Engineer: The site on the N-acetyltransferase domain of Neisseria meningitidis amino-acid acetyltransferase mixes nonpolar side chains with amides and acids, across helices and loops. How does a nanobody cover such a surface without stranding polar groups away from water?

The target: VSIRQAHSGDIPHIAALIRPLEEQGILLHRSREYLENHISEFSILEHDGNLYGCAALKTFAEADCGEIACLAVSPQAQDGGYGERLLAHIIDKARGIGISRLFALSTNTGEWFAERGFQTASEDELPETRRKDYRSNGRNSHILVRRLHR

The starting nanobody: DVQLVESGGGLVNPGGSLRLSCAASGRTFSTYIMGWFRQAPGKEREFVVAISWRGRTYDAVSLEGRFTISRDNAKNTVYLQINSLRPEDTAVYYCASTLGYVGVRPSIPSLVNYWGQGTLVTVSS

The predicted pose of the binder on its target:
């Protein structure tokens, strides 16, 4: 099992992995065009050439802010700790580029993040462009933040 | 797609026991968290219990352990053992299947992917 930077060739597999979550409103819908334009934000978890998970690190003009988004692990790999490994990977990436506040926005999965060191935050704590997007799209997601040291 | 068919409901006396079955067909059973909900007349559908394909269980705290779930992956079947039945357990019991993505809680009805048709359990007064 390894985690690596996603490439354009991974897009069909990422889209297939996240589609059920998008249909249920757990993840915001991401078009193929979106994925093509943002693929550099994604990391994937794979084993023997099979994609089992993904997560994205989004960055903002506020250099100390980031967002973990689009975290998904294949149900076939459930209970293997792979979600935690992807989160740790994204946290390590975030630290490496100077992020000290890592946000997660979740409609139905906030408890998972809260159990893993994230704390409830208000929309006013979001970076400016993300706050505007949050207010304009009306999803009413639970906002969580994990403060990163070093 | 997955089709879920419940069986085993019926009329029972208070203090009795009942075993419900849910047979899954269509798609591979093994990737779903299988669970049970119930809905009494005039009430919202409420979570009872669920089990992952690897055997992790999710229990509603309020039910005091009277409900035990098990699964037979070879038969694509999940079972609900209900013990010490009380009149307030009267409800339609629904089998549910939920894809086991990270952070997805099988106790939330809106996250359930497939529902069975339900089987009625009536506990006489």
């Amino acid at each position: 099992v390894s985690i690596r930077q996603a490439h354009s060739g991974d897009i069909p597999h990422i889209a297939a992995l996240i589609r059920p979550l998008e249909e249920q409103g757990i993840l915001l819908h991401r078009s193929r065009e979106y994925l093509e334009n943002h693929i550099s934000e994604f990391s994937i978890l794979e084993h023997d050439g099979n994609l089992y998970g993904c997560a994205a690190l989004k960055t903002f003009a506020e250099a100390d802010c980031g967002e973990i988004a689009c975290l998904a692990v294949s149900p076939q790999a459930q209970d293997g700790g792979y979600g935690e490994r992807l989160l740790a990977h994204i946290i390590d990436k975030a630290r490496g580029i100077g992020i000290s506040r890592l946000f997660a926005l979740s409609t139905n999965t906030g408890e998972w993040f809260a159990e893993r060191g994230f704390q409830t935050a208000s929309e006013d704590e979001l970076p400016e462009t993300r706050r505007k997007d949050y207010r304009s799209n009306g999803r009413n997601s639970h906002i969580l933040v994990r403060r990163l040291h070093r | 797609d997955v089709q879920l068919v419940e069986s085993g409901g019926g009329l029972v006396n208070p203090g009795g026991s009942l075993r419900l079955s849910c047979a899954a067909s269509g798609r591979t059973f093994s990737t779903y968290i299988m669970g049970w909900f119930r809905q009494a007349p005039g009430k919202e559908r409420e979570f009872v219990v669920a089990i992952s394909w690897r055997g992790r269980t999710y229990d509603a705290v309020s039910l005091e352990g009277r409900f035990t779930i098990s699964r037979d992956n070879a038969k694509n079947t999940v079972y609900l053992q209900i013990n010490s039945l009380r009149p307030e357990d009267t409800a339609v019991y629904y089998c549910a299947s939920t894809l086991g993505y990270v952070g997805v809680r099988p106790s939330i009805p809106s996250l359930v992917n497939y529902w069975g048709q339900g089987t009625l359990v009536t506990v006489s007064s």

Analyst: The structures and binding changes discussed here are computed predictions, not observations. Numbering is sequential along each chain, with no antibody scheme. Each variant is built on and compared with the reference, the best nanobody so far.

Engineer: In CDR3, Gly103 grazes target Asn108, Thr109 and Trp112, and Ile108 grazes target Asn108. What do Gly103Ser and Ile108Leu do?

Analyst: Predicted binding is greatly reduced, and no reliable bound structure emerges. Glycine may supply clearance or a backbone shape that serine cannot, but either mutation could be responsible.

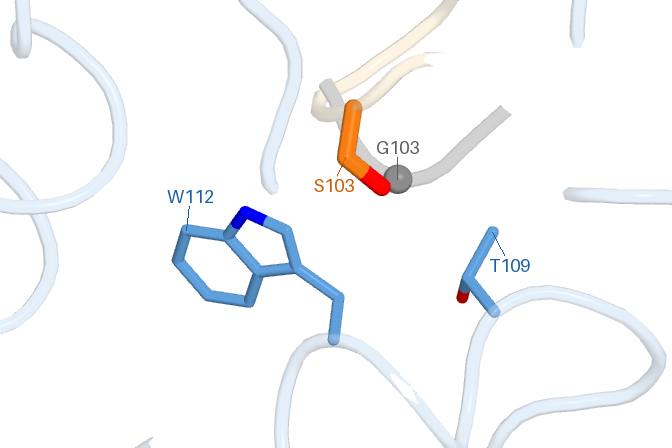
Gly103Ser laid onto the reference pose near target Thr109 and Trp112, with the old residue gray, the new orange and the target blue. In every panel, a dashed line is a polar contact in that particular model; some don't hold up in repeat predictions, and the text doesn't count them.

Engineer: Thr31 in CDR1 rests on target Pro75 and Gln76. Leu111 in CDR3 meets target Ile26 and Asn108, and its backbone hydrogen-bonds to Gln24. What about Thr31Glu with Leu111Phe?

Analyst: The pair is predicted to be tolerated, without a gain, so the reference stands. Glu31 keeps only Pro75, and Phe111 only Asn108. The nanobody shifts: its Arg27 gains a salt bridge to target Glu23, while its Tyr101 loses contacts, including a hydrogen bond to the target's Leu17 backbone. These changes may offset each other.

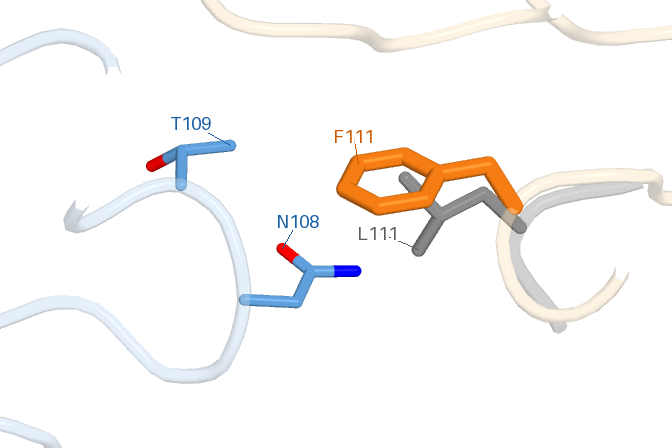
Leu111Phe near target Asn108 and Thr109, with the reference laid onto the new pose.

Engineer: Val102 sits against target Val73, Gly83 and Trp112, next to the lightly engaged Gly103. How do Val102Tyr and Gly103Arg fare?

Analyst: They bring a large predicted loss, with no dependable placement on the target. Two much bigger side chains plausibly overcrowd this part of CDR3.

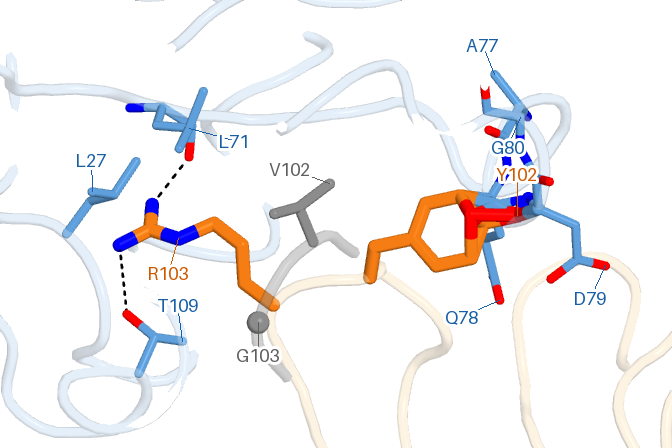
Val102Tyr and Gly103Arg with target residues including Leu27, Leu71, Asp79 and Thr109.

Engineer: Trp53 in CDR2 only brushes target Gln76, and Gly100 in CDR3 hardly reaches Pro75 and Gln78. What follows from Trp53Asn and Gly100Trp?

Analyst: Predicted binding is greatly improved, and this variant becomes the reference. Trp100 lies against target Val73, Pro75 and Gln78, while Asn53 hydrogen-bonds to Gln78. The pose shifts, bringing binder Ser52 and Arg54 onto Gln78 too, and taking Tyr101 off target Leu17, Pro20 and Pro75. The indole probably covers surface that glycine leaves bare, and the small amide suits a polar loop, though this pair cannot separate their contributions.

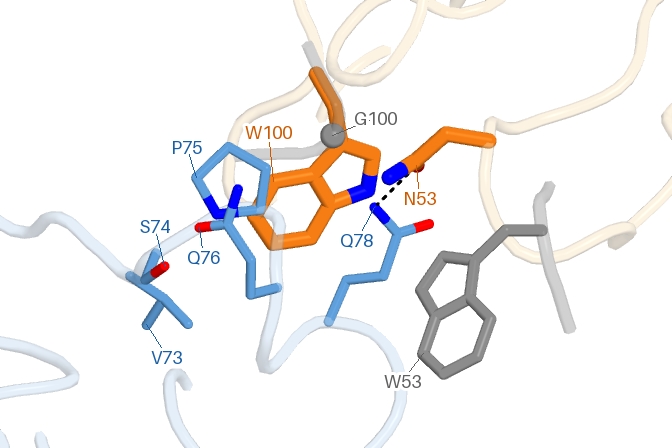
Gly100Trp and Trp53Asn beside target Val73, Ser74, Pro75, Gln76 and Gln78.

Engineer: Tyr101 now contacts target Leu21, Ile26, Asn108 and Thr109, while Tyr32 in CDR1 skims Gln24. What about Tyr32Thr and Tyr101Asn?

Analyst: Together they are predicted to be very damaging. Thr32 has no lasting contact, and binder Arg56 loses its salt bridge to target Asp79. Asn101 touches target Leu21 and Ala72 and hydrogen-bonds to the backbone of Leu71 and Val73. Such bonds replace bonds to water, so they may not repay the loss of a ring's packing.

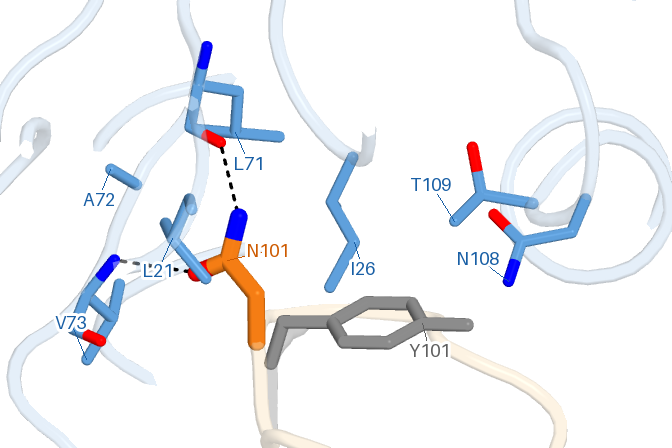
Tyr101Asn among target Leu21, Ile26, Leu71, Ala72 and Val73.

Engineer: Arg54 in CDR2 hydrogen-bonds to the target's Gln76 backbone and leans on Gln78. Gly103 still has its faint contacts. What happens with Arg54Asn and Gly103Phe?

Analyst: The predicted loss is large, and the complex is too uncertain to describe. I suspect there is no room for a ring at 103, although Arg54Asn may contribute.

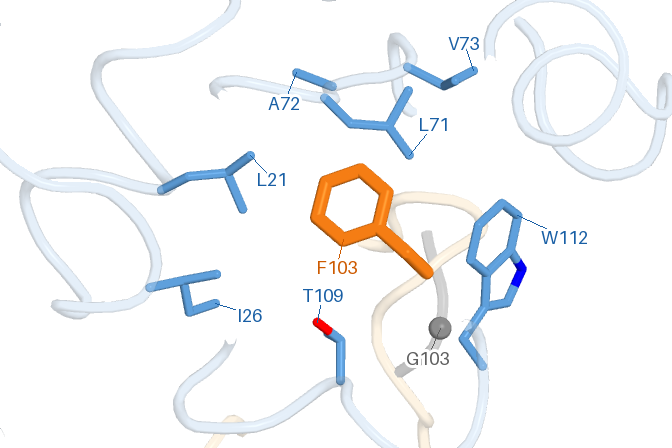
Gly103Phe amid target residues including Leu21, Ile26, Val73 and Trp112.

Engineer: Suppose Arg54Tyr and Tyr101Ala replace that arginine on target Gln76 and Gln78, and the ring on target Leu21 and Ile26?

Analyst: Predicted binding is reduced, though less steeply. Tyr54 lies along target Gln78 and Asp79, but Ala101 scarcely reaches Leu21 and Ile26. CDR3 picks up other contacts, while binder Ser52 and Arg56 lose their bonds to Gln78 and Asp79. A methyl group probably underfills the space at 101.

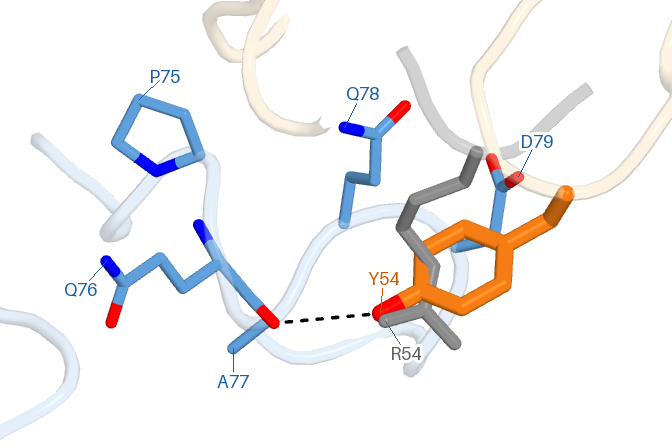
Arg54Tyr beside the target loop from Pro75 to Asp79.

Engineer: Arg105 in CDR3 forms a salt bridge with target Glu111, and binder Leu111 touches target Asn108. How about Arg105Gly with Leu111Phe?

Analyst: That is predicted to be very harmful, leaving no credible bound arrangement. Leu111Phe is tolerated in an earlier pairing, so suspicion falls on Arg105Gly, which removes a charge pair and may loosen the loop. The background differs, however, so this remains an inference.

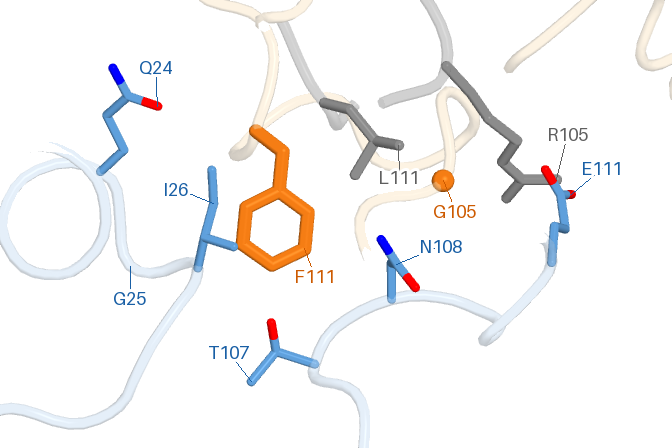
Leu111Phe and Arg105Gly with target Gln24, Ile26, Asn108 and Glu111.

Engineer: Also in CDR3, Leu99 nestles against target Pro20, Leu21 and Gln24, and Tyr114 hydrogen-bonds to Gln24. What do Leu99Tyr and Tyr114Arg give?

Analyst: A large predicted loss, without a trustworthy structure to explain it. Both mutations alter contacts with one target helix, where a bulkier ring or a new charge might fit poorly.

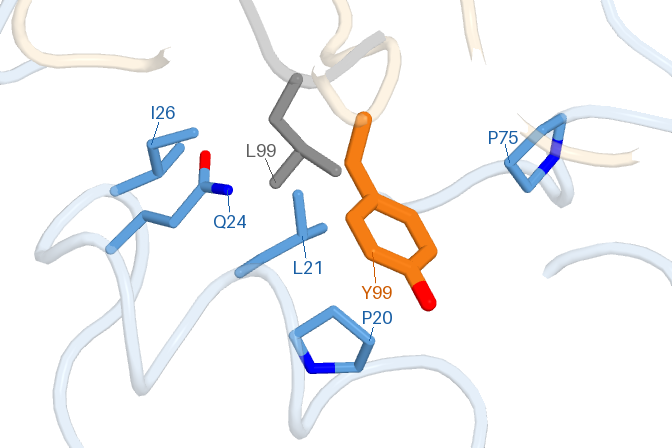
Leu99Tyr near target Pro20, Leu21, Gln24, Ile26 and Pro75.

Engineer: Back to Arg54, on target Gln76 and Gln78, and Tyr101, on the patch around target Leu21. What of Arg54Gln with Tyr101Arg?

Analyst: Predicted binding is sharply reduced. Gln54 preserves the arginine's contacts, and Arg101 still meets target Leu21 and Ile26, but not Asn108 or Thr109. The likelier cost is placing a charge against nonpolar side chains.

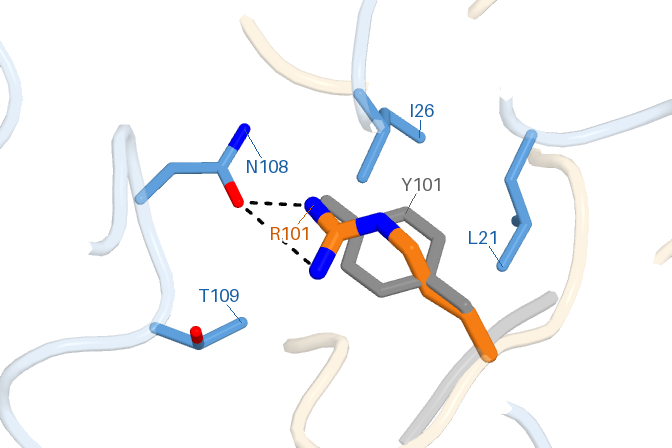
Tyr101Arg with target Leu21, Ile26, Asn108 and Thr109.

Engineer: Thr31 rests on target Pro75, and Tyr101 spans target Leu21, Ile26, Asn108 and Thr109. What about Thr31Asp and Tyr101Phe?

Analyst: They give a predicted gain, and both carry forward into the new reference. Asp31 stays on Pro75, and Phe101 keeps Leu21, Ile26 and Thr109. The backbones of binder Ser30 and Asn53 now hydrogen-bond to target Gln78, replacing Asn53's side-chain bond. Target Asp79 gains a hydrogen bond from binder Ser52 and loses its salt bridge with Arg56. Dropping the hydroxyl may make the ring easier to bury, but neither mutation is isolated.

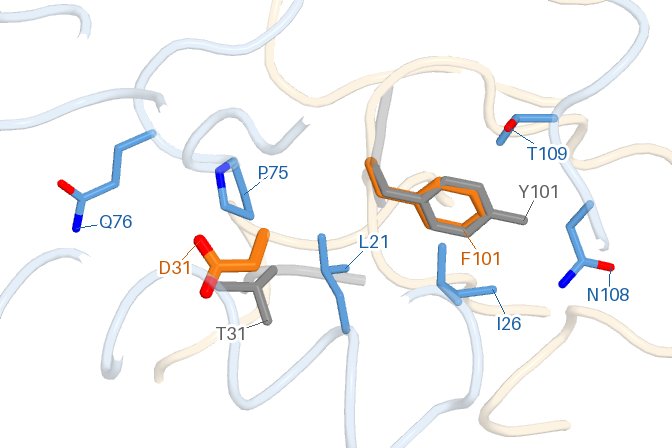
Tyr101Phe and Thr31Asp with target Leu21, Ile26, Pro75 and Thr109.

Engineer: Arg54 now lies over target Gln78 and Asp79, bonding to the Gln78 backbone. Asn113 in CDR3 hydrogen-bonds to target Gln24. And with Arg54Lys and Asn113Ser?

Analyst: Predicted binding is essentially unchanged, so neither is kept. Lys54 retains the packing without the hydrogen bond, Ser113 only grazes Gln24, and binder Ser30 loses its bond to Gln78. These bonds seem to add little, perhaps because water can substitute.

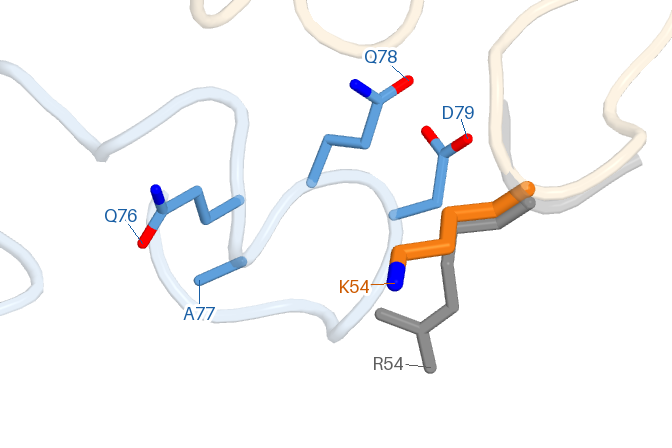
Arg54Lys beside target Gln76, Ala77, Gln78 and Asp79.

Engineer: Ser30 has that backbone bond to target Gln78, and Arg56 in CDR2 touches Asp79. How do Ser30Glu and Arg56Lys compare?

Analyst: They are predicted to be harmless but no better, and the reference stays. Glu30 makes only a glancing contact with Gln78, again suggesting a dispensable bond. Lys56 remains on Asp79, conserving a positive charge beside the acid.

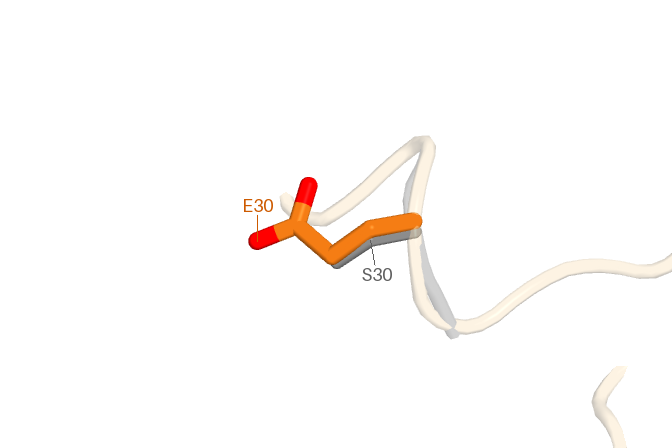
Ser30Glu, with no target residue near enough to draw.

Engineer: Phe101 covers target Leu21, Ile26 and Thr109, and Gly103 brushes target Asn108, Thr109 and Trp112. What comes of Phe101Ser and Gly103Pro?

Analyst: A heavy predicted loss, with no convincing binding geometry. Serine gives up the ring's nonpolar surface and proline restricts the backbone, so either could unseat CDR3.

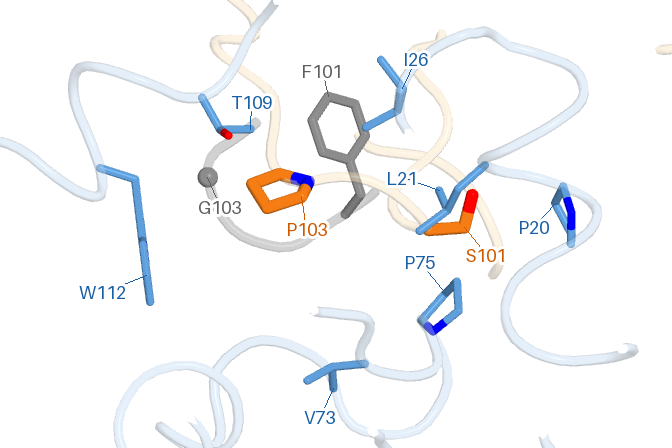
Gly103Pro and Phe101Ser laid onto the reference pose near target Leu21, Ile26, Thr109 and Trp112.

Engineer: Trp100 lies across target Val73, Ser74, Pro75 and Gln78, with Phe101 on the Leu21 patch. What if Trp100Gly and Phe101Tyr restore the starting residues?

Analyst: Predicted binding is greatly reduced. Gly100 hardly meets Pro75 and Gln78, Tyr101 just skims Leu21, and binder Asn53 loses its backbone bond to Gln78. Tyrosine packs well beside Trp100 in the previous reference, so losing the indole is probably the main cost, and it may also help seat its neighbor.

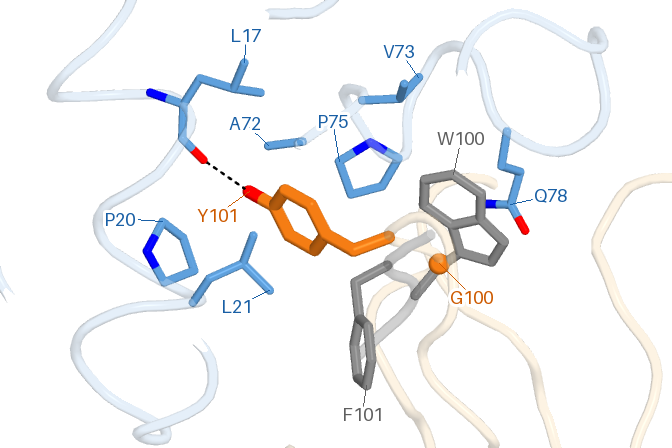
Phe101Tyr and Trp100Gly with target Leu21, Val73, Pro75 and Gln78.

Engineer: Given Trp100 on that same target loop and Leu111 on target Asn108, what about Trp100Gly with Leu111Asp?

Analyst: The combination is predicted to be severely damaging, and its contacts cannot be reliably assigned. That fits a need for the indole, though an acid at binder position 111 may add its own penalty.

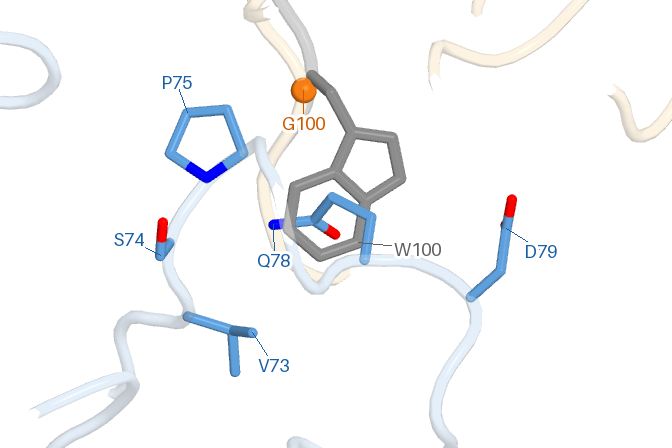
Trp100Gly beside target Val73, Ser74, Pro75, Gln78 and Asp79.

Engineer: Which design comes out best overall?

Analyst: The one carrying Thr31Asp, Trp53Asn, Gly100Trp and Tyr101Phe. Its predicted binding is greatly improved over the start, with moderate confidence in the modelled interface.

Its sequence: DVQLVESGGGLVNPGGSLRLSCAASGRTFSDYIMGWFRQAPGKEREFVVAISNRGRTYDAVSLEGRFTISRDNAKNTVYLQINSLRPEDTAVYYCASTLWFVGVRPSIPSLVNYWGQGTLVTVSS

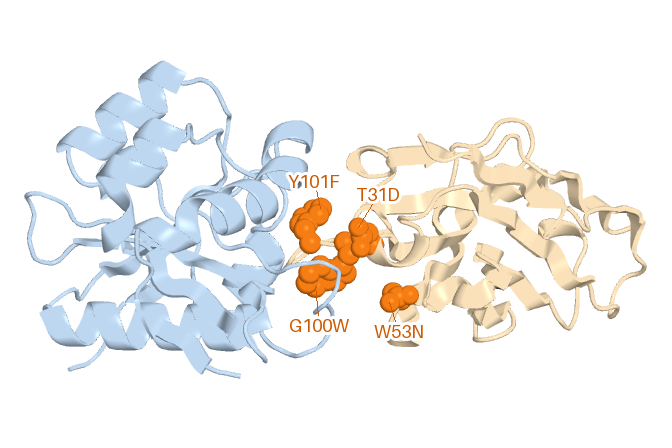
The whole final complex, target pale blue and binder pale orange, with side chains that differ from the start as orange spheres.

Engineer: So what does this target want from a binder?

Analyst: The predictions favor a nonpolar CDR3 core: Trp100 on the target loop around Pro75, an aromatic ring, probably best as phenylalanine, at 101 on Leu21 and Ile26, and compact Val102 against Val73, Gly83 and Trp112. They also favor keeping Gly103, Arg105 beside target Glu111, and Leu99 and Tyr114, whose joint replacement is predicted to be harmful.

Around that core, polar binder residues 52 to 56 engage target Gln78 and Asp79. There is more freedom at this rim, with lysine tolerated at binder positions 54 and 56, and acids at 30 and 31.

Because the mutations come in pairs, preferences at single positions are inferred. With that caution, the predictions argue against removing the indole at 100, putting small or charged side chains at 101, or adding bulk at 102 and 103.